# Antibody mutations at a mixed acidic and hydrophobic site on a defensin

This site on a eukaryotic defensin posed a problem of mixed chemistry. Its loops and strands put acidic, basic, hydroxyl-bearing and hydrophobic side chains close together, so a binder had to cover greasy surface without stranding the polar groups beside it. The binder was an antibody Fv with a heavy chain (HC) and a light chain (LC), each numbered sequentially. Nothing was measured: all structures and effects on binding were computed predictions.

Target sequence: MQYSIVSRNLIFIIFTFFVSVHMTQAAYNVSFLIGECYGNFHSYVTDCNGSVLFDEGFRDCSRGNYLFQWYDAPSLYCVHAYPQIEPKTNRYIQYTNVNACLEIEGSELSYTITDLPDQIGHCWEP

Starting design: VH: EVKLVESGGGLVKPGGSLKLSCAASGFNFDDYLMSWVRQTPEKRLEWVVSILHDLPLPYLDSVKGRFTVSRDNARNILYLQMTSLRSEDTAMYFCARYKIPENPDDEKDLVWGAGTSVTVSS VL: DVLMTQTPLSLPVSLGDQASISCRSSQTLQTRAGENFLDWFLQKPGQSPKLLIYKASNRASGVPDRFSGSGSGTDFTLKISRVEAEDLGVYYCFQLKKEPFTFGGGTKLEIK

Predicted starting complex, target first:
């Protein structure tokens, strides 16, 4: 009885700690809007140290409302985009302990990405 | 010294064909966006098409299906194959090279050739 | 398509005058980042166009500081503080925010 009770409580404690640690890890939302945009763009998320955390691949930014939406970003991450014509023009925005709302605009020759921290409702439309 | 030399222009009847060439020297041709830009007799400028490596950007709508851009990176030559020519295609055709800035604040680098004349007339 | 309207079509000046050329676009050329995707070119007589100003206000390499660009959104201005003979020719604005990329109709800077 004593051995069984202690063993069961230890299993609960380990499971509770594992679930709590996993559940207390911040998970942030990224919504990458398409503004007035033309061309094919590769978009992805890194840990800001070269490791890719999420990769949407190429999308035609002249269609649709989003490059991507992603819901599992860590406490530090970088959201990237580059045009198909010239990957060397890669641009990114760093985020720390926040959800990301950002927008791409322009053409494969001349484009911007813009942080939109005050656009929460617009960024999370269905 | 950067040089862009266009050739292949001339007088052609409507419905005819021409192939323009632009010989490039003085830079690493493969690294640059190459473009065709034309200037009409009324001095209006039109961006016709661009190509980087082997990937063309969209053509000017009025030439889609009639013009084909290509490049020979081994010989440093940009081409424009023109078919089904119309009187509206009469223009000076310029070759241009453009380095897309890697960073937003980088200096823009755009150079034009001297042009080659195309006249489409009965 | 983005319509680019330049005024005036012809601008007669005396050497040493200040000159001002306007370019208006039918759609905004500015992004939310505040960048304006508008360039200015000069085509001198008998020459091909050359880049003067990019992103509305940045002088290209080798362009004298008497040239300045300003404006944002749909309204842009090129100014020459003291016109020299080498400045004569046709000035074009150009947008590269939206395909198809389009030029203004040109402004001829010429001697009175």
């Amino acid at each position: 009885m004593q051995y069984s009770i202690v063993s069961r409580n230890l299993i609960f404690i380990i499971f509770t700690f594992f679930v709590s640690v996993h559940m207390t890890q911040a998970a942030y939302n990224v919504s990458f809007l398409i503004g007035e945009c033309y061309g094919n763009f590769h978009s992805y998320v890194t840990d800001c140290n070269g490791s890719v955390l999420f990769d949407e691949g190429f999308r035609d930014c002249s269609r649709g409302n989003y490059l991507f939406q992603w819901y599992d970003a860590p406490s530090l991450y970088c959201v990237h985009a580059y045009p198909q014509i010239e990957p060397k023009t890669n641009r990114y925005i760093q985020y720390t302990n926040v959800n990301a709302c950002l927008e791409i605009e322009g053409s494969e020759l001349s484009y911007t990405i813009t942080d939109l921290p005050d656009q929460i409702g617009h960024c999370w439309e269905p | 010294e950067v040089k862009l030399v266009e050739s292949g222009g001339g007088l052609v009847k409507p419905g005819g064909s021409l192939k323009l060439s632009c010989a490039a020297s003085g830079f690493n041709f493969d690294d640059y966006l190459m473009s065709w830009v034309r200037q009409t007799p009324e001095k209006r400028l039109e961006w016709v098409v661009s190509i980087l490596h082997d990937l063309p950007l969209p053509y000017l709508d009025s030439v889609k299906g009639r013009f084909t851009v290509s490049r020979d990176n081994a010989r440093n030559i940009l081409y424009l194959q023109m078919t089904s020519l119309r009187s509206e295609d009469t223009a000076m055709y310029f070759c241009a090279r453009y380095k897309i800035p890697e960073n937003p604040d980088d200096e823009k680098d755009l150079v034009w050739g001297a042009g080659t004349s195309v006249t489409v007339s009965s | 398509d983005v319509l680019m309207t330049q005024t005036p079509l012809s601008l007669p000046v005396s050497l040493g005058d200040q000159a001002s050329i306007s370019c208006r676009s039918s759609q905004t050329l500015q992004t939310r980042a505040g960048e304006n995707f508008l360039d200015w070119f000069l085509q001198k007589p008998g020459q091909s166009p050359k880049l003067l100003i990019y992103k509305a206000s940045n002088r290209a390499s080798g362009v004298p500081d008497r040239f300045s660009g300003s404006g944002s959104g749909t309204d842009f201005t090129l100014k020459i503080s003291r016109v020299e003979a080498e400045d004569l020719g046709v000035y074009y604005c150009f947008q590269l925010k939206k395909e198809p990329f389009t030029f203004g109709g040109g402004t001829k800077l010429e001697i009175k």

In the starting design, the HC lay over target Gln84 to Arg91, while the LC covered the stretch from target Glu103 to Thr114 and reached Glu36 and Tyr38. Both chains touched target Leu109. Each variant was built on the running best, initially this design.

## LC Arg32Leu

Under the LC Arg32Leu variant, interaction with the target was predicted to be strongly disfavoured. In CDR-L1, the arginine had formed a salt bridge with target Glu103, made a backbone hydrogen bond to Glu105 and rested against Thr114. With leucine, no reliable pose emerged. A short, neutral side chain cannot pair with a carboxylate, which probably contributed. The mutation was dropped.

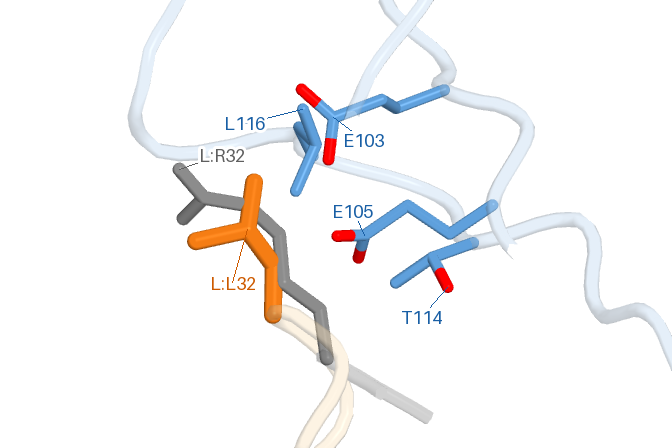
LC Arg32Leu near target Glu103, Glu105, Thr114 and Leu116, with the old side chain gray, the new one orange and target residues blue. In every panel, a dashed line is a polar contact in that particular model; only those that persist from model to model count as bonds in the text.

## HC Leu33Phe

Against the target, the HC Leu33Phe variant was predicted to perform far worse than the running best. This CDR-H1 leucine had packed against target Ile85 and Leu109. Phenylalanine was also hydrophobic, yet the complex could no longer be placed with confidence, suggesting that a larger, rigid ring did not fit. Leucine stayed.

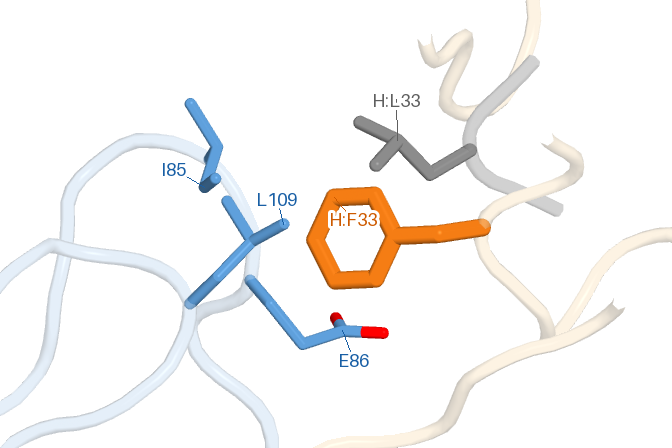
HC Leu33Phe with target Ile85, Glu86 and Leu109.

## LC Lys98His

With LC Lys98His, the modelled binder held the target far more avidly. The CDR-L3 lysine had only leaned on target Tyr38, whereas histidine both packed against it and hydrogen-bonded to it. A compact polar ring plausibly suited a tyrosine better than a flexible charged chain did. Nearby, LC Glu99 gained contact with Tyr38, and LC Lys97 gained a salt bridge to target Glu105. This variant became the running best.

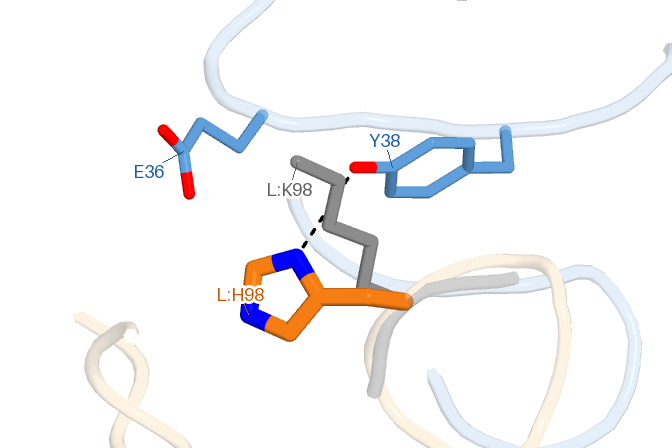
LC Lys98His with target Glu36 and Tyr38.

## HC Leu33Phe and LC Glu99Tyr

With HC Leu33Phe and LC Glu99Tyr, predicted affinity fell far below the running best. The original residues had touched target Ile85 and Leu109, and target Tyr38, respectively, but the variant gave no dependable pose. Since HC Leu33Phe had already done this alone, little could be learned about the CDR-L3 tyrosine. Neither mutation was kept.

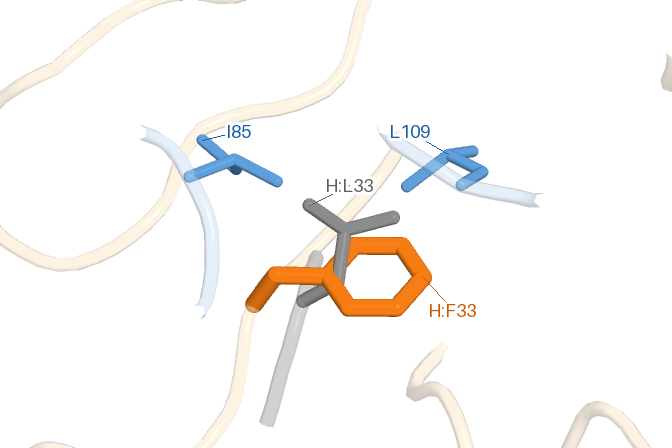
HC Leu33Phe with target Ile85 and Leu109, the variant superposed on the earlier design's pose.

## HC Leu52Lys

With HC Leu52Lys, the binder was expected to bind more tightly. The CDR-H2 leucine had lain against target Ile85 and Glu86, offering the acid only hydrocarbon. Lysine kept the Ile85 contact and formed a salt bridge with Glu86. Its long carbon chain and charged tip apparently served both neighbours at once. The mutation joined LC His98 in the running best.

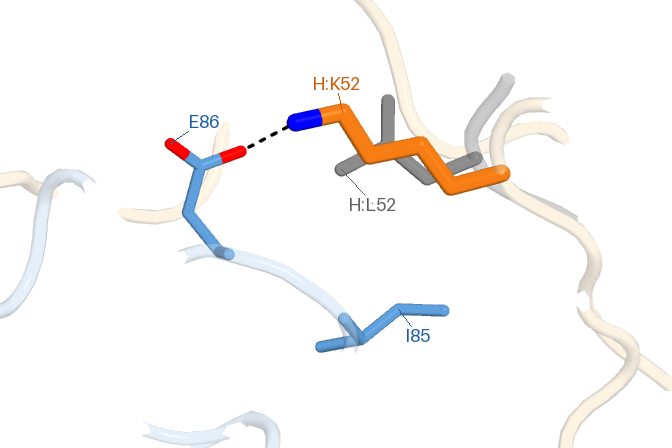
HC Leu52Lys with target Ile85 and Glu86.

## HC Lys52Trp and HC Glu102Asp

Under HC Lys52Trp with HC Glu102Asp, the modelled interaction was disfavoured. Tryptophan still packed on target Ile85 and hydrogen-bonded to the Gln84 backbone, but gave up the Glu86 salt bridge. In CDR-H3, glutamate had rested on target Lys88, while the shorter aspartate only grazed Lys88 and Thr89. HC Leu55 and Leu57 also lost packing, despite new contacts elsewhere. Either mutation could have been responsible, and both were discarded.

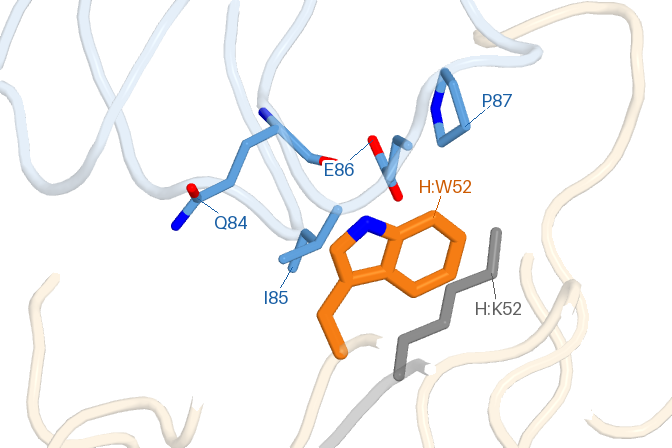
HC Lys52Trp with target Gln84, Ile85, Glu86 and Pro87.

## LC Ala33Ser

The LC Ala33Ser variant was predicted to perform worse than the running best. The CDR-L1 alanine had packed on target Thr112 and made a backbone hydrogen bond to Thr114. Serine instead hydrogen-bonded to Thr112 and packed on Thr114. Meanwhile, LC Thr31 lost its hydrogen bond to Thr112, and LC Glu35 and Phe37 lost their packing on it. The added hydroxyl seemed to disturb more than it supplied, even with some packing gained elsewhere. Alanine was retained.

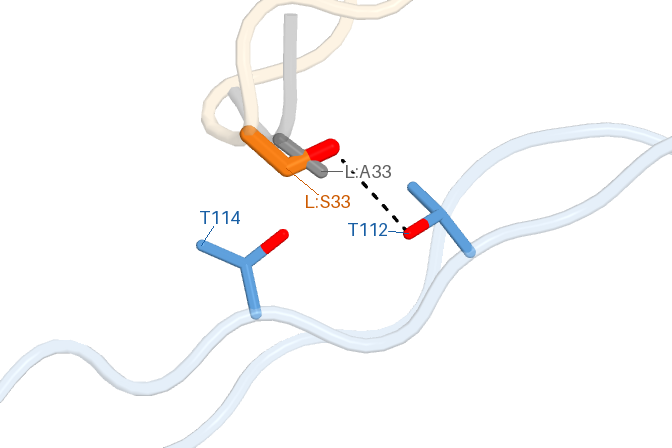
LC Ala33Ser with target Thr112 and Thr114.

## HC Pro101Gln

With HC Pro101Gln, the binder was predicted to hold the target about as avidly as before. Proline and glutamine alike only brushed target Thr89, consistent with a CDR-H3 position at the fringe of the interface. The running best was unchanged.

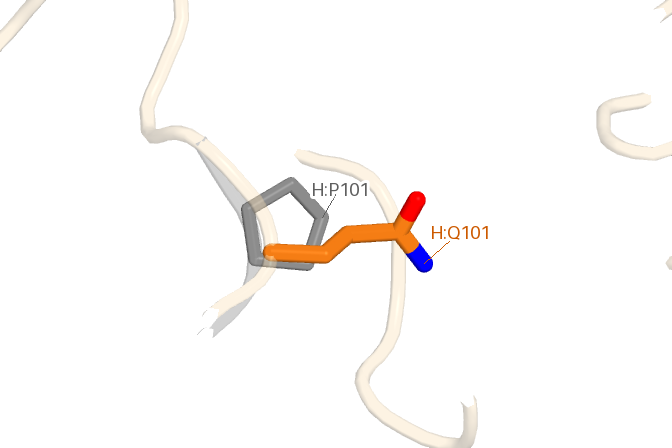
HC Pro101Gln, with no target residue near enough to be drawn.

## HC Pro101Tyr

For HC Pro101Tyr, computed affinity decreased relative to the running best. Tyrosine also scarcely reached target Thr89, so its own contacts did not explain the loss. However, LC Lys55 now lay close to target Arg91, and repulsion between these positive charges may have been an indirect cost of the bulky ring. The mutation was set aside.

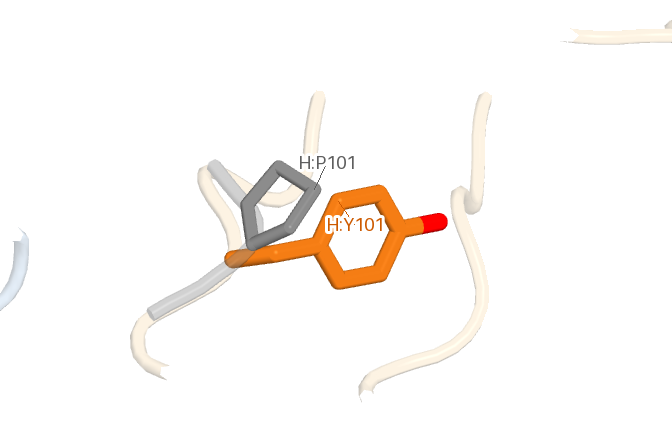
HC Pro101Tyr, with no target residue within drawing range.

## LC Ala33Ser and LC Leu96Asp

With LC Ala33Ser and LC Leu96Asp, the binder was expected to bind about as tightly as the running best. Serine packed on target Thr114, and the surrounding LC residues lost the same Thr112 contacts as before, although LC Glu35 gained a hydrogen bond there. In CDR-L3, aspartate preserved leucine's backbone hydrogen bond to target Ser107 and replaced packing on Ser110 with a hydrogen bond. Because serine alone had been unfavourable, the tie suggested that aspartate compensated. The pair was not carried forward.

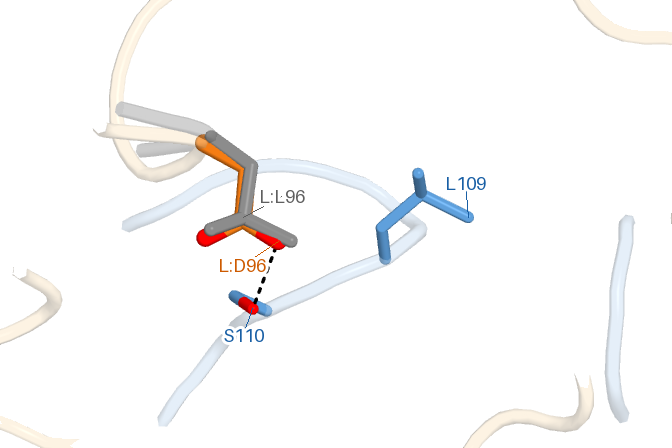
LC Leu96Asp with target Leu109 and Ser110.

## HC Leu33Lys and LC Phe101Tyr

Under HC Leu33Lys with LC Phe101Tyr, the predicted interaction was heavily disfavoured. The HC leucine had packed on target Ile85 and Leu109, and the CDR-L3 phenylalanine on Ser107 and Leu109. No trustworthy pose remained. Both mutations introduced polar groups around Leu109, a plausible penalty, but their effects could not be separated. Both were dropped.

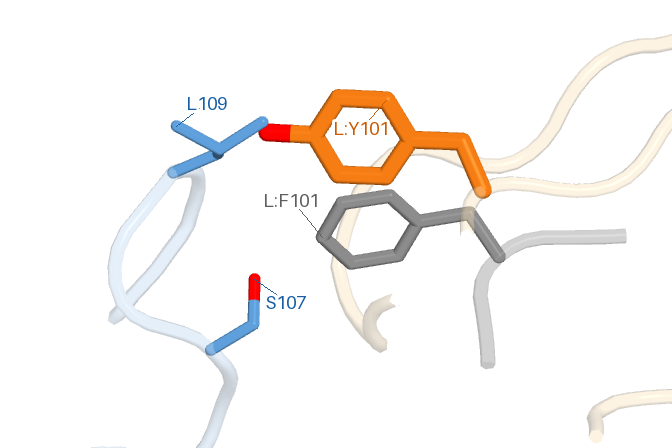
LC Phe101Tyr with target Ser107 and Leu109, the variant overlaid on the earlier design's pose.

## LC Arg32Tyr and LC Phe37Trp

Against the target, LC Arg32Tyr with LC Phe37Trp was predicted to perform worse than the running best. Tyrosine kept the backbone hydrogen bond to target Glu105 and the packing on Thr114 and Leu116, but lost the Glu103 salt bridge. Tryptophan, also in CDR-L1, covered target Ser110, Tyr111 and Thr112 as phenylalanine had, and added Gly106. Contacts shifted in both chains, with LC Thr31 losing its hydrogen bond to Thr112. The missing charge pair was a reasonable suspect, though it was not isolated. Neither mutation was kept.

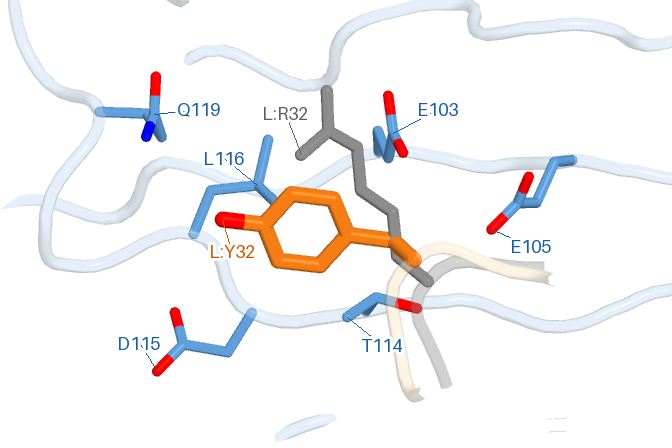
LC Arg32Tyr with target Glu103, Glu105, Thr114, Asp115, Leu116 and Gln119.

## LC His98Leu and LC Phe101Gly

With LC His98Leu and LC Phe101Gly, the modelled binder held the target far less avidly. Histidine had packed on target Glu36 and Tyr38 and hydrogen-bonded to the latter, a bond that leucine's side chain cannot make. Glycine removed the ring that had covered target Ser107 and Leu109. The pose became uncertain, and either loss might have sufficed. The running best stood.

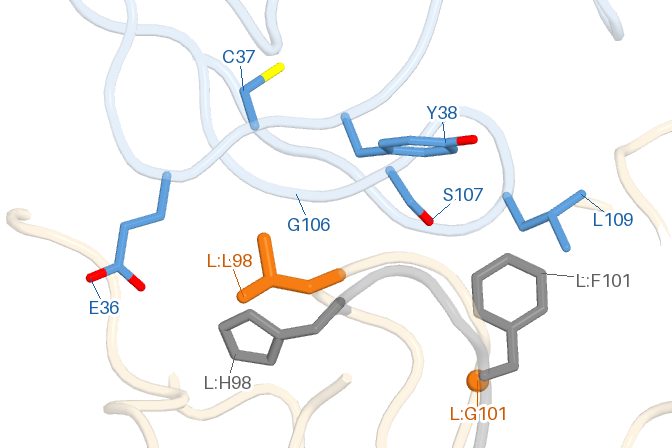
LC His98Leu and LC Phe101Gly with target Glu36, Cys37, Tyr38, Gly106, Ser107 and Leu109.

## LC Phe37Tyr

For LC Phe37Tyr, predicted affinity dropped far below the running best. Tyrosine retained the packing on target Ser110, Tyr111 and Thr112 and even added a hydrogen bond to the Tyr111 backbone. The contacts therefore did not explain the result, and a new hydrogen bond proved no guarantee of a predicted gain. Phenylalanine stayed.

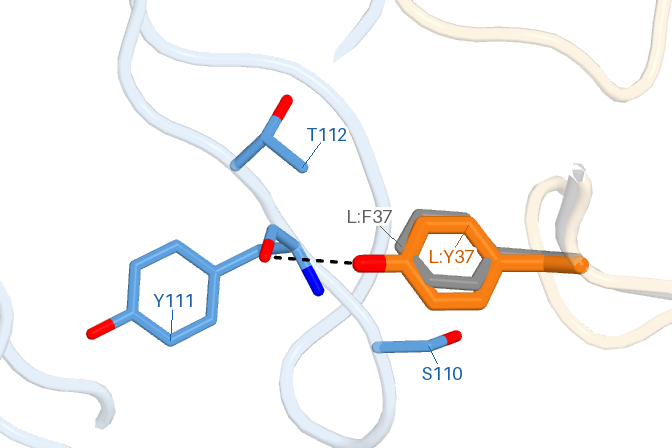
LC Phe37Tyr with target Ser110, Tyr111 and Thr112.

## HC Pro101Gln and LC Leu96Asp

With HC Pro101Gln and LC Leu96Asp, the binder was expected to bind more tightly. Glutamine only skimmed target Thr89 and Arg91. Aspartate again kept the backbone hydrogen bond to target Ser107 and hydrogen-bonded to Ser110, whose hydroxyl is a natural partner for a carboxylate. LC Lys97 exchanged its salt bridge with target Glu105 for a backbone-to-backbone hydrogen bond with Ser107, and HC Tyr98 lost contact with target Leu109. Since glutamine alone had made little difference, aspartate was the likelier contributor, though it was never tried singly. Both mutations were carried forward.

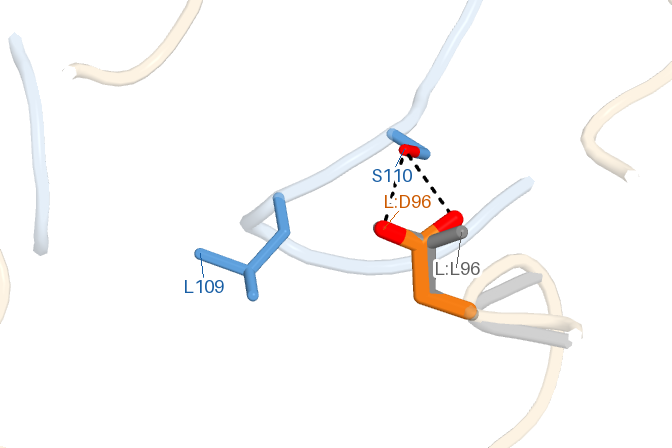
LC Leu96Asp beside target Leu109 and Ser110.

## The final design

The best design overall carried HC Leu52Lys, HC Pro101Gln, LC Leu96Asp and LC Lys98His. It was predicted to bind far better than the starting design, through a confidently modelled interface.

Final design: VH: EVKLVESGGGLVKPGGSLKLSCAASGFNFDDYLMSWVRQTPEKRLEWVVSIKHDLPLPYLDSVKGRFTVSRDNARNILYLQMTSLRSEDTAMYFCARYKIQENPDDEKDLVWGAGTSVTVSS VL: DVLMTQTPLSLPVSLGDQASISCRSSQTLQTRAGENFLDWFLQKPGQSPKLLIYKASNRASGVPDRFSGSGSGTDFTLKISRVEAEDLGVYYCFQDKHEPFTFGGGTKLEIK

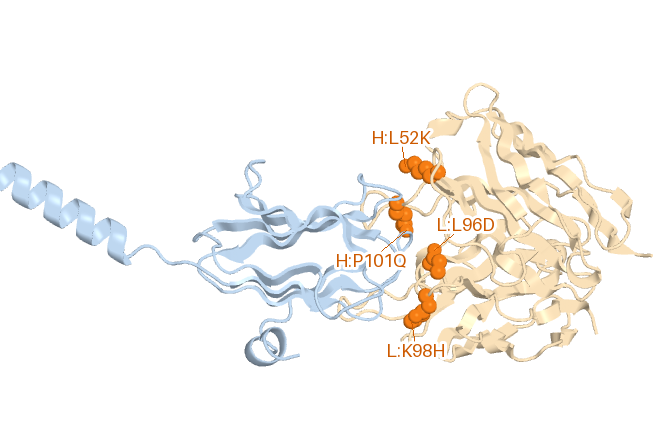
The whole final complex, with the target pale blue, the binder pale orange and side chains that differ from the start shown as orange spheres.

## What this target wanted from a binder

The predictions favoured a closely fitted hydrophobic centre, with HC Leu33 and Leu57 against target Ile85 and Leu109, and LC Phe101 also on Leu109. Around it, they favoured positive side chains facing the target's acids: HC Lys52 at Glu86 and LC Arg32 at Glu103. A polar ring at LC 98 suited target Tyr38, and aspartate at LC 96 probably suited target Ser110. Near target Thr112, the preference was for a small alanine at LC 33 and an unsubstituted phenyl ring at LC 37. HC 101 tolerated proline or glutamine.

The clearest things to avoid, according to the predictions, were phenylalanine at HC 33, leucine at LC 32, added hydroxyls at LC 33 or 37, and tyrosine at HC 101. Replacing LC Phe101, LC His98 or HC Lys52 also looked risky, although that evidence came only from paired mutations.